# Tuning a minibinder against a Verrucomicrobiota TPR repeat protein

The starting design is an 88-residue minibinder that lays helices 2 and 5, plus a loop, against the C-terminal helix of its target, a TPR repeat-containing protein from Verrucomicrobiota.

Target sequence: MESKMEFYELGNEALAVGELEKARFYYEKSVECDPSYFEGWQALAMAYYKLGEYEKAVNANKKAIELRPNDSMVWTSLSLAYIRMGNKIEAEKASLRARILSWKNKS

Starting design: SPPKSIEELRRAAAAGQGTAVVAIEAVRAMGSPAASPEEKAEIKELLREVLESGEFTYDPEARRRRGLEFTEEELRETWELLRDYLAQ

The predicted pose of the binder on its target:
């Protein structure tokens, strides 16, 4: 089991019991171990968002998007973070991308 | 400003407003909670017709008039994404 995954699972455990700052710490360790670990960046972005650290949530979502640019859920997460920052323009751009990408899953 | 109705979108397409602008407005309208499933289906069909032309067109005046903060590059990227996912 790789260290990035061990830290990711520790973050999930902390999150499950409501220890949000501890979850963030472990997710930070996960992506420090492997900056190409998509699940780590996605979880870190969520943790930053729940903590109200919206600029950091934007940055973490952008890292996840660099790894999987066609994942509609990370574009949605980016939009939500921009909304909380009051950046309506960038939020709408991200929301449009998320919507288009979600249509791929409707056959 | 509020999302466009299917009638407004059809008029914009017929008037020759840039296809990228019409496509963005259609995507916005399909996301509206006010649009019925039937209206969303009509908008989706219009979007397919616009994309099937295969031509990206960009009208800076229409962009400015509609208050879109998209650059031409962003419009083109969005256009290409739409073609890839809707036109098969």
């Amino acid at each position: 089991m790789e260290s990035k995954m061990e830290f990711y699972e520790l973050g999930n455990e902390a999150l499950a019991v409501g220890e949000l700052e501890k979850a963030r710490f472990y997710y930070e360790k996960s992506v420090e171990c492997d900056p190409s670990y998509f699940e780590g960046w996605q979880a870190l972005a969520m943790a930053y968002y729940k903590l109200g650290e919206y600029e950091k949530a934007v940055n973490a979502n952008k890292k996840a998007i660099e790894l999987r640019p066609n994942d509609s859920m990370v574009w949605t997460s980016l939009s939500l973070a921009y909304i909380r920052m009051g950046n309506k323009i960038e939020a709408e751009k991200a929301s449009l991308r998320a919507r288009i990408l979600s249509w791929k899953n409707k056959s | 400003s509020p999302p466009k109705s299917i009638e407004e979108l059809r008029r914009a397409a017929a008037a020759g407003q840039g296809t990228a602008v019409v496509a963005i407005e259609a995507v916005r309208a399909m996301g509206s909670p006010a649009a019925s499933p039937e209206e969303k289906a009509e908008i989706k069909e219009l979007l397919r017709e616009v994309l099937e032309s295969g031509e990206f067109t960009y009208d800076p005046e229409a962009r400015r008039r509609r208050g879109l903060e998209f650059t031409e590059e962003e419009l083109r990227e969005t256009w290409e994404l739409l073609r890839d996912y809707l036109a098969q």

From binder helix 2, I24, V27 and M30 cover the target's hydrophobic L96, I100 and W103, while R28 forms a salt bridge with target E92. Loop residues E69 and F70 sit around target I89, K93 and L96. On helix 5, E74 and E77 pair with target K93 and R97, and L81, L82, Y85 and L86 lie along the target from I100 to K104.

All structures and effects here are computational predictions, and none has been confirmed by experiment. Each substitution is made on the best design so far and compared with it.

## 1. Y85D

Replacing binder Y85 with aspartate is expected to hurt. The tyrosine, near the end of helix 5, hydrogen-bonds to target N70 and rests against L101 and K104. With aspartate, the binder cannot be placed reliably. A short, charged side chain probably cannot cover the surface that the ring does.

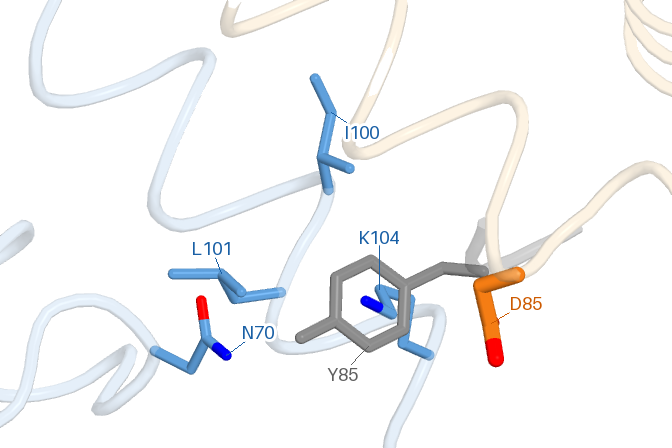
Y85D, with the old side chain in gray, the new one in orange, and target N70, I100, L101 and K104 in blue. Throughout, dashed lines are the polar contacts of just the one model drawn; the discussion ignores those that don't recur across predictions.

## 2. Y85F

The more conservative Y85F is also expected to hurt. Phenylalanine keeps the ring but lacks the hydroxyl, so the hydrogen bond to target N70 may matter in this starting interface. The predicted complex is too uncertain to confirm that, and the start remains the best design so far.

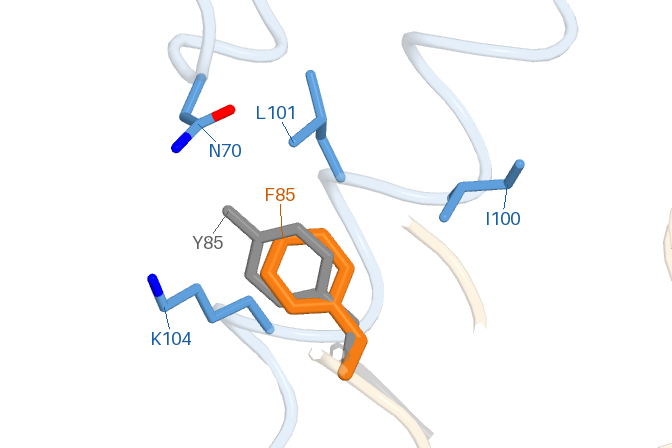
Y85F beside target N70, I100, L101 and K104.

## 3. T78D

T78D, on binder helix 5, is expected to help a great deal. Threonine only grazes target R97 and I100, whereas aspartate forms a salt bridge with R97 and sits against I100. The likely benefit is a compact negative charge next to an arginine that binder E77 already engages.

Helix 2 adjusts too: binder V27 trades its contact with target L96 for packing and a backbone hydrogen bond with R99, and binder R28 picks up L96. D78 is carried forward.

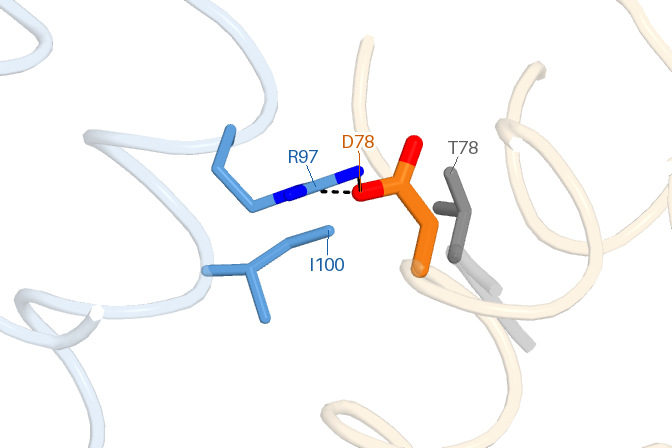
T78D with target R97 and I100.

## 4. L81V

Shortening binder L81 to valine is expected to hurt badly. Leucine reaches from helix 5 to target R97, I100 and L101, while the valine design has no dependable placement. Valine is shorter and, being beta-branched, less comfortable in a helix. Either property could contribute.

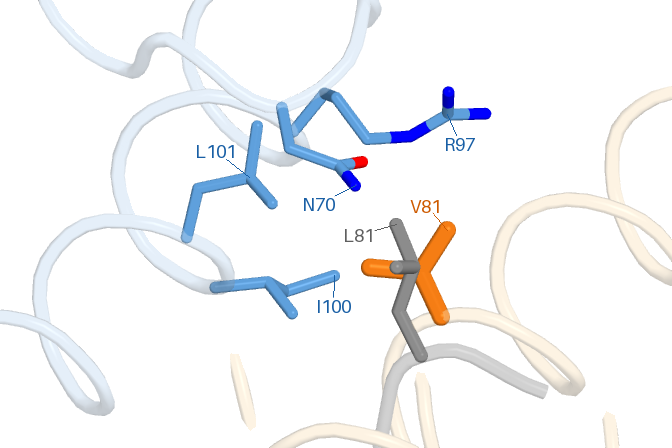
L81V near target N70, R97, I100 and L101.

## 5. L81Y

Going larger with L81Y is expected to hurt badly as well. Again the complex is too uncertain to show what replaces leucine's contacts with target R97, I100 and L101. Together with valine, this suggests a space suited to a medium-sized aliphatic side chain, so L81 stays.

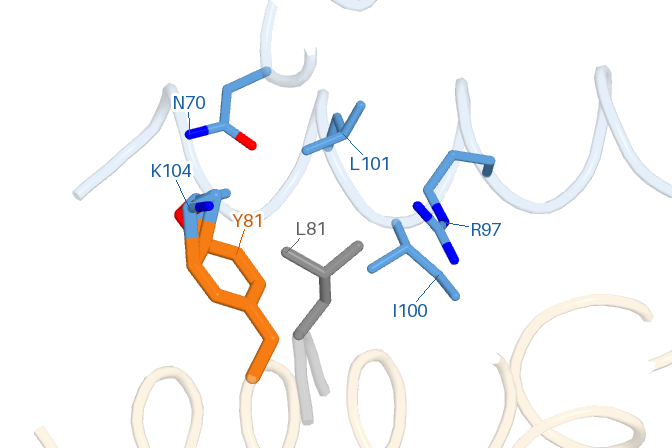
L81Y among target N70, R97, I100, L101 and K104.

## 6. M30L

M30L on binder helix 2 is expected to make little difference. Methionine and leucine both lie against target W103, although binder L81 loses touch with target I100 in the new design. Either hydrophobic side chain seems adequate beside the indole ring. With no clear gain, M30 is kept.

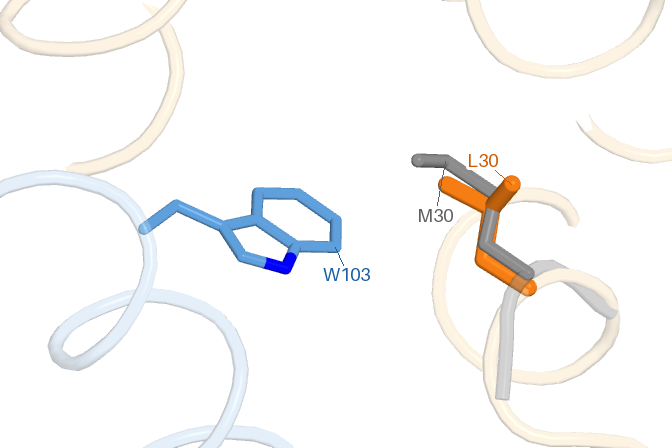
M30L next to target W103.

## 7. S1M

At the binder's N-terminus, S1M is expected to be neutral. Neither serine nor methionine makes a lasting contact with the target, so the added hydrophobic surface presumably has nothing to act on. The substitution is not kept.

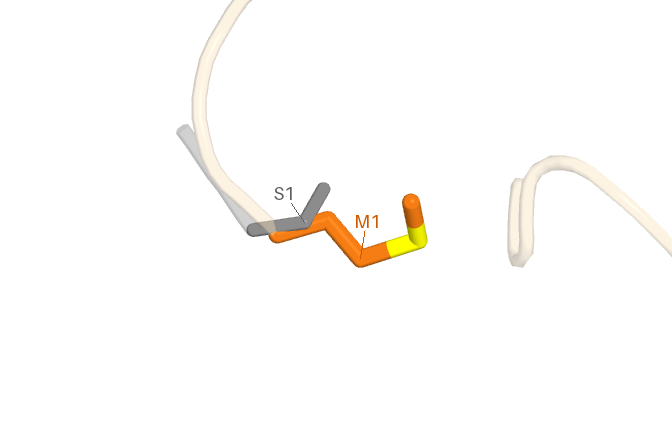
S1M, with no target residue near enough to be drawn.

## 8. D78F

Swapping binder D78 for phenylalanine is expected to hurt severely. The ring touches target L96, R97 and I100, but the aspartate's salt bridge to R97 is gone, and binder I24 loses its contact with L96. Extra hydrophobic bulk apparently cannot replace the charge pair, and it may crowd a neighbor. D78 stays.

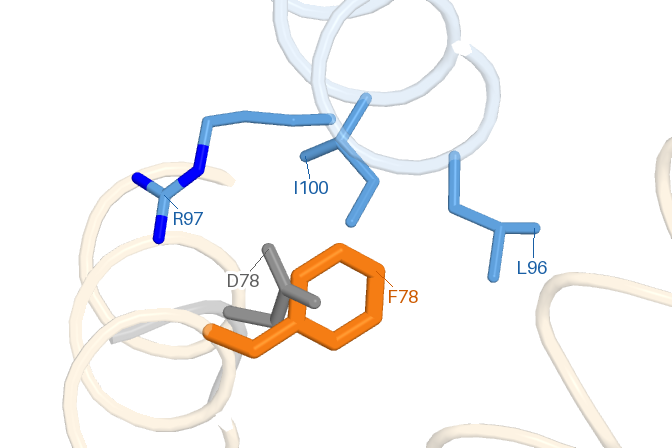
D78F with target L96, R97 and I100.

## 9. I24E

I24E, on binder helix 2, is expected to hurt a great deal. Isoleucine rests on target L96, while glutamate only brushes L96 and I100. Farther along, binder Y85 loses target L101. The probable problem is a carboxylate facing nonpolar side chains, which offer nothing in return for the water it must shed.

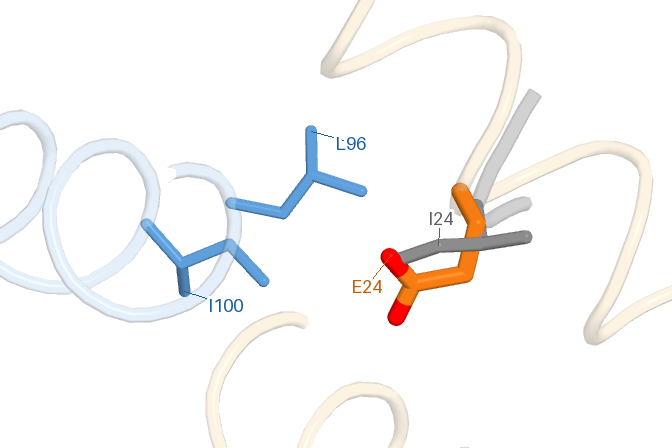
I24E beside target L96 and I100.

## 10. Y85L

Leucine in place of binder Y85 is expected to hurt. In the best design so far, the tyrosine contacts target I100, L101 and K104. Leucine retains I100 and K104 but misses L101. Hydrophobic character alone seems insufficient here, perhaps because leucine has less reach and surface than the ring.

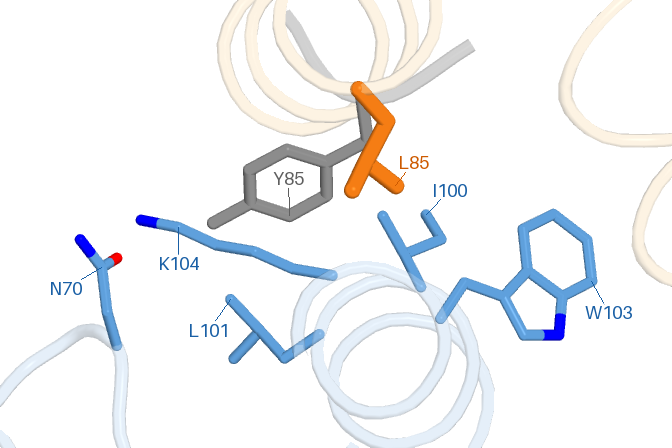
Y85L with target N70, I100, L101, W103 and K104.

## 11. I24L

Exchanging binder I24 for its isomer leucine is expected to hurt. Both touch target L96, so the direct contact does not explain the result. Elsewhere, binder R28 loses its packing against target E92, and binder L81 loses target I100. The different branching may shift how the helices settle. I24 is retained.

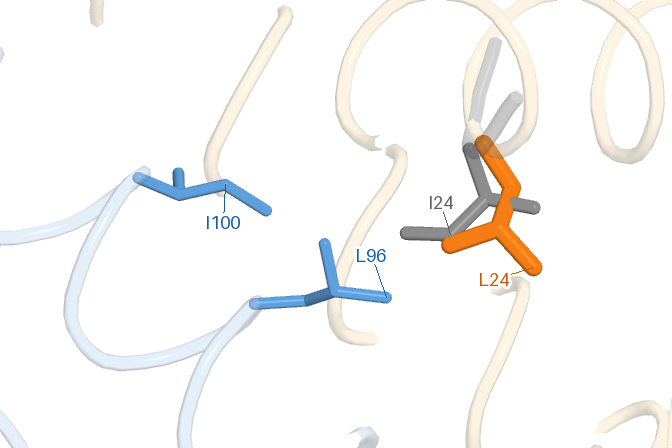
I24L near target L96 and I100.

## 12. V27Y

V27Y is expected to hurt severely. On binder helix 2, valine nestles among target R99, I100 and W103 and makes a backbone hydrogen bond with R99. The tyrosine design yields no trustworthy arrangement. The chains approach closely here, so there is probably too little room for a ring.

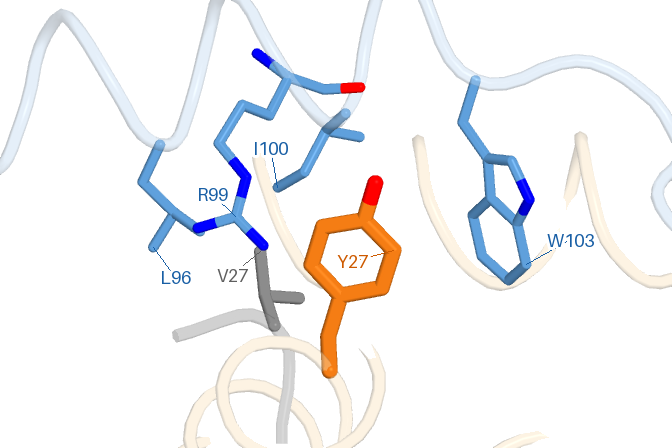
V27Y among target L96, R99, I100 and W103.

## 13. V27W

Tryptophan at binder position 27 is likewise expected to hurt severely. Valine's fit against target R99, I100 and W103 gives way to a complex too uncertain to interpret. The result agrees with a size limit at this spot, though only large aromatic replacements have been tried. V27 stays.

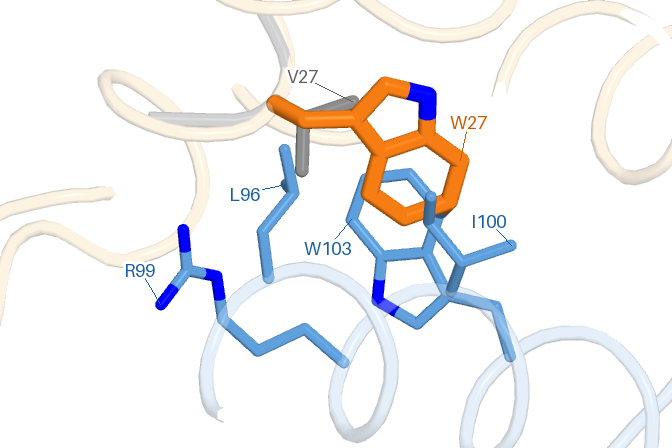
V27W with target L96, R99, I100 and W103.

## 14. Y85W

Enlarging binder Y85 to tryptophan is expected to help. Where tyrosine contacts target I100, L101 and K104, the indole lies against W103 and K104. Binder L81 and D84 now also touch K104, and binder Q88 hydrogen-bonds to its backbone. In exchange, L81 loses target I100 and binder L86 loses target W103.

The broad ring plausibly suits the target's tryptophan and the long aliphatic stem of the lysine, gathering the binder's C-terminal end around K104. W85 is carried forward with D78.

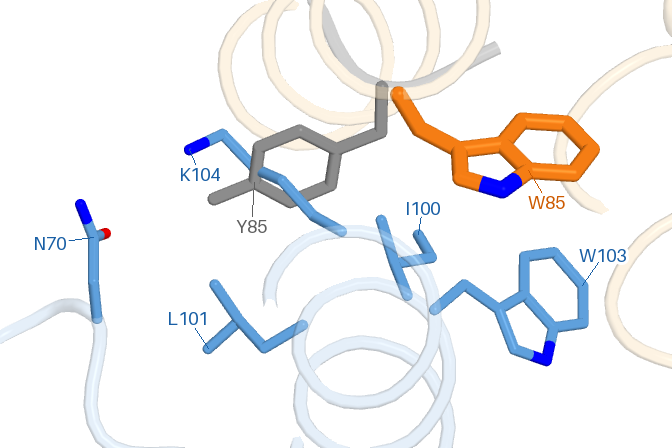
Y85W beside target N70, I100, L101, W103 and K104.

## 15. R28V

R28V on binder helix 2 is expected to hurt. Arginine lies along target E92 and L96 and forms a salt bridge with E92, while valine keeps only L96. Binder I24, V27 and Q88 also lose packing against target L96, R99 and K104, respectively.

New hydrogen bonds link binder W85 to the backbone of target W103 and binder Q88 to target S107. They apparently do not make up for the lost charge pair and packing, and R28 stays.

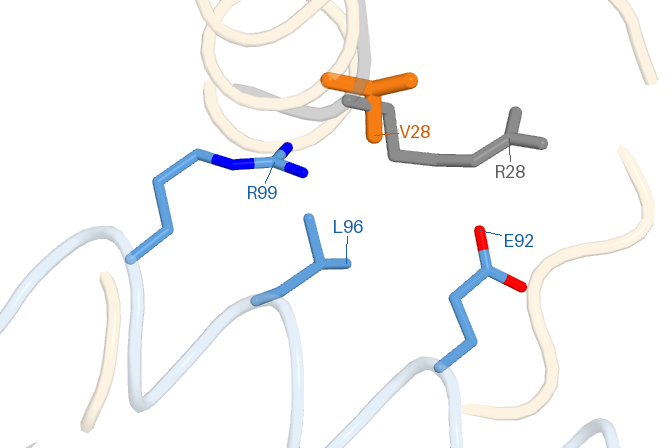
R28V with target E92, L96 and R99.

## 16. R63F

No real change is expected from R63F on binder helix 4. Neither side chain engages the target consistently. Elsewhere, binder E74 and Q88 gain hydrogen bonds with target R97 and S107, while binder I24, R28 and L82 lose some packing. These shifts may offset one another or reflect variation between predictions. R63 is kept.

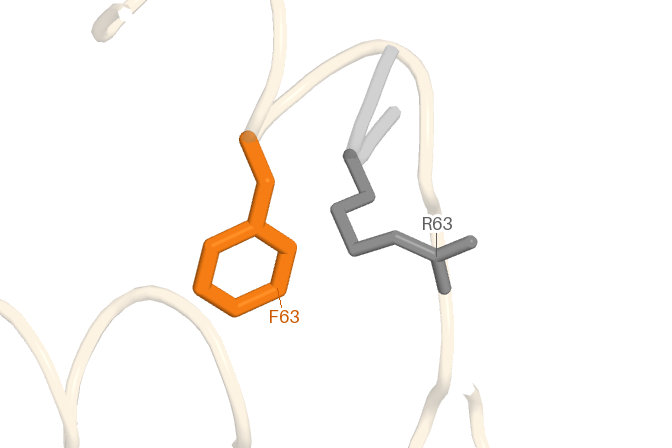
R63F, with no target residue close enough to show.

## 17. I24Y

Putting tyrosine at binder position 24 is expected to hurt badly. Isoleucine sits against target L96, but the tyrosine design cannot be positioned with any certainty. Taken with glutamate and leucine, this suggests that the site favors isoleucine's compact shape as well as its nonpolar character.

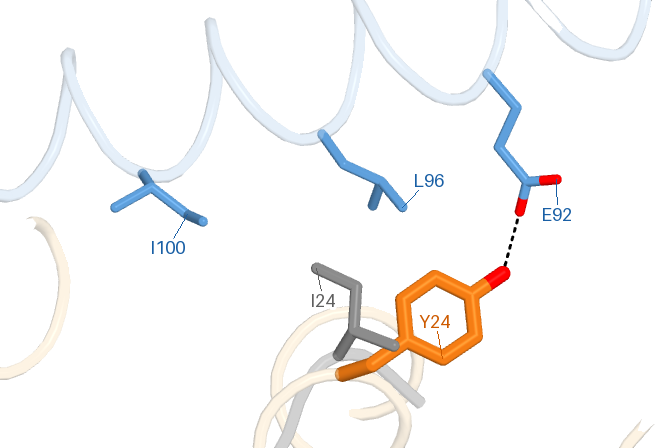
I24Y near target E92, L96 and I100.

## 18. Q88R

Q88R, at the binder's C-terminus, is expected to hurt. Glutamine touches target K104 and hydrogen-bonds to its backbone, whereas arginine contacts S107 instead. Losing that hydrogen bond is a plausible cause, and a positive charge may also be unwelcome near the target's lysines. Q88 stays.

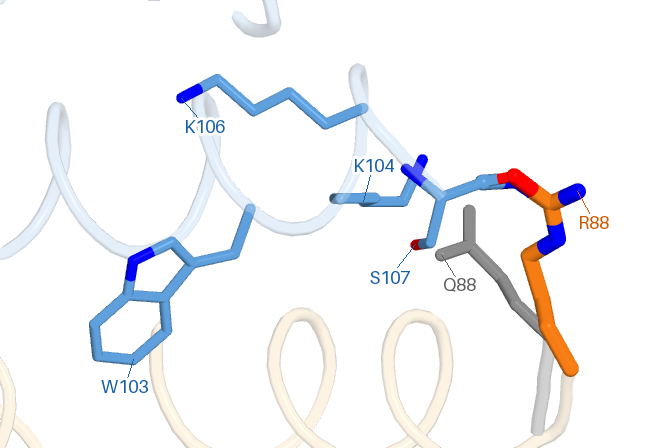
Q88R with target W103, K104, K106 and S107.

## The best design and what this target wants

The best design overall is design 14, which carries T78D and Y85W. It is predicted to be far better than the start, and its interface is modelled with confidence.

Final design: SPPKSIEELRRAAAAGQGTAVVAIEAVRAMGSPAASPEEKAEIKELLREVLESGEFTYDPEARRRRGLEFTEEELREDWELLRDWLAQ

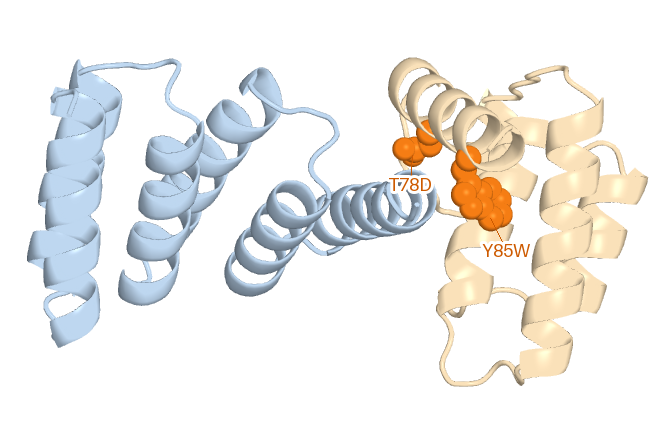
The whole final complex, with the target in pale blue, the binder in pale orange, and the changed side chains D78 and W85 as orange spheres.

The predictions favor closely fitted nonpolar side chains over the target's L96, I100, L101 and W103. On the binder, that means isoleucine at 24, valine at 27 and leucine at 81, where every replacement tried is expected to hurt. Position 30 accepts methionine or leucine, and position 85 does best with tryptophan against target W103 and K104.

Around that strip, the predictions favor matched polar partners: binder D78 for target R97, binder R28 for target E92, and binder Q88 for the backbone of target K104. Binder E69, F70, E74, E77, L82 and D84 also make contact, but their importance is untested.

The changes to avoid, by these predictions, are aromatic rings at binder positions 24, 27, 78 and 81, acidic residues at 24 or 85, smaller side chains at 81 or 85, and removal of those polar partners. The substitutions tried away from the interface, at positions 1 and 63, bring no expected gain.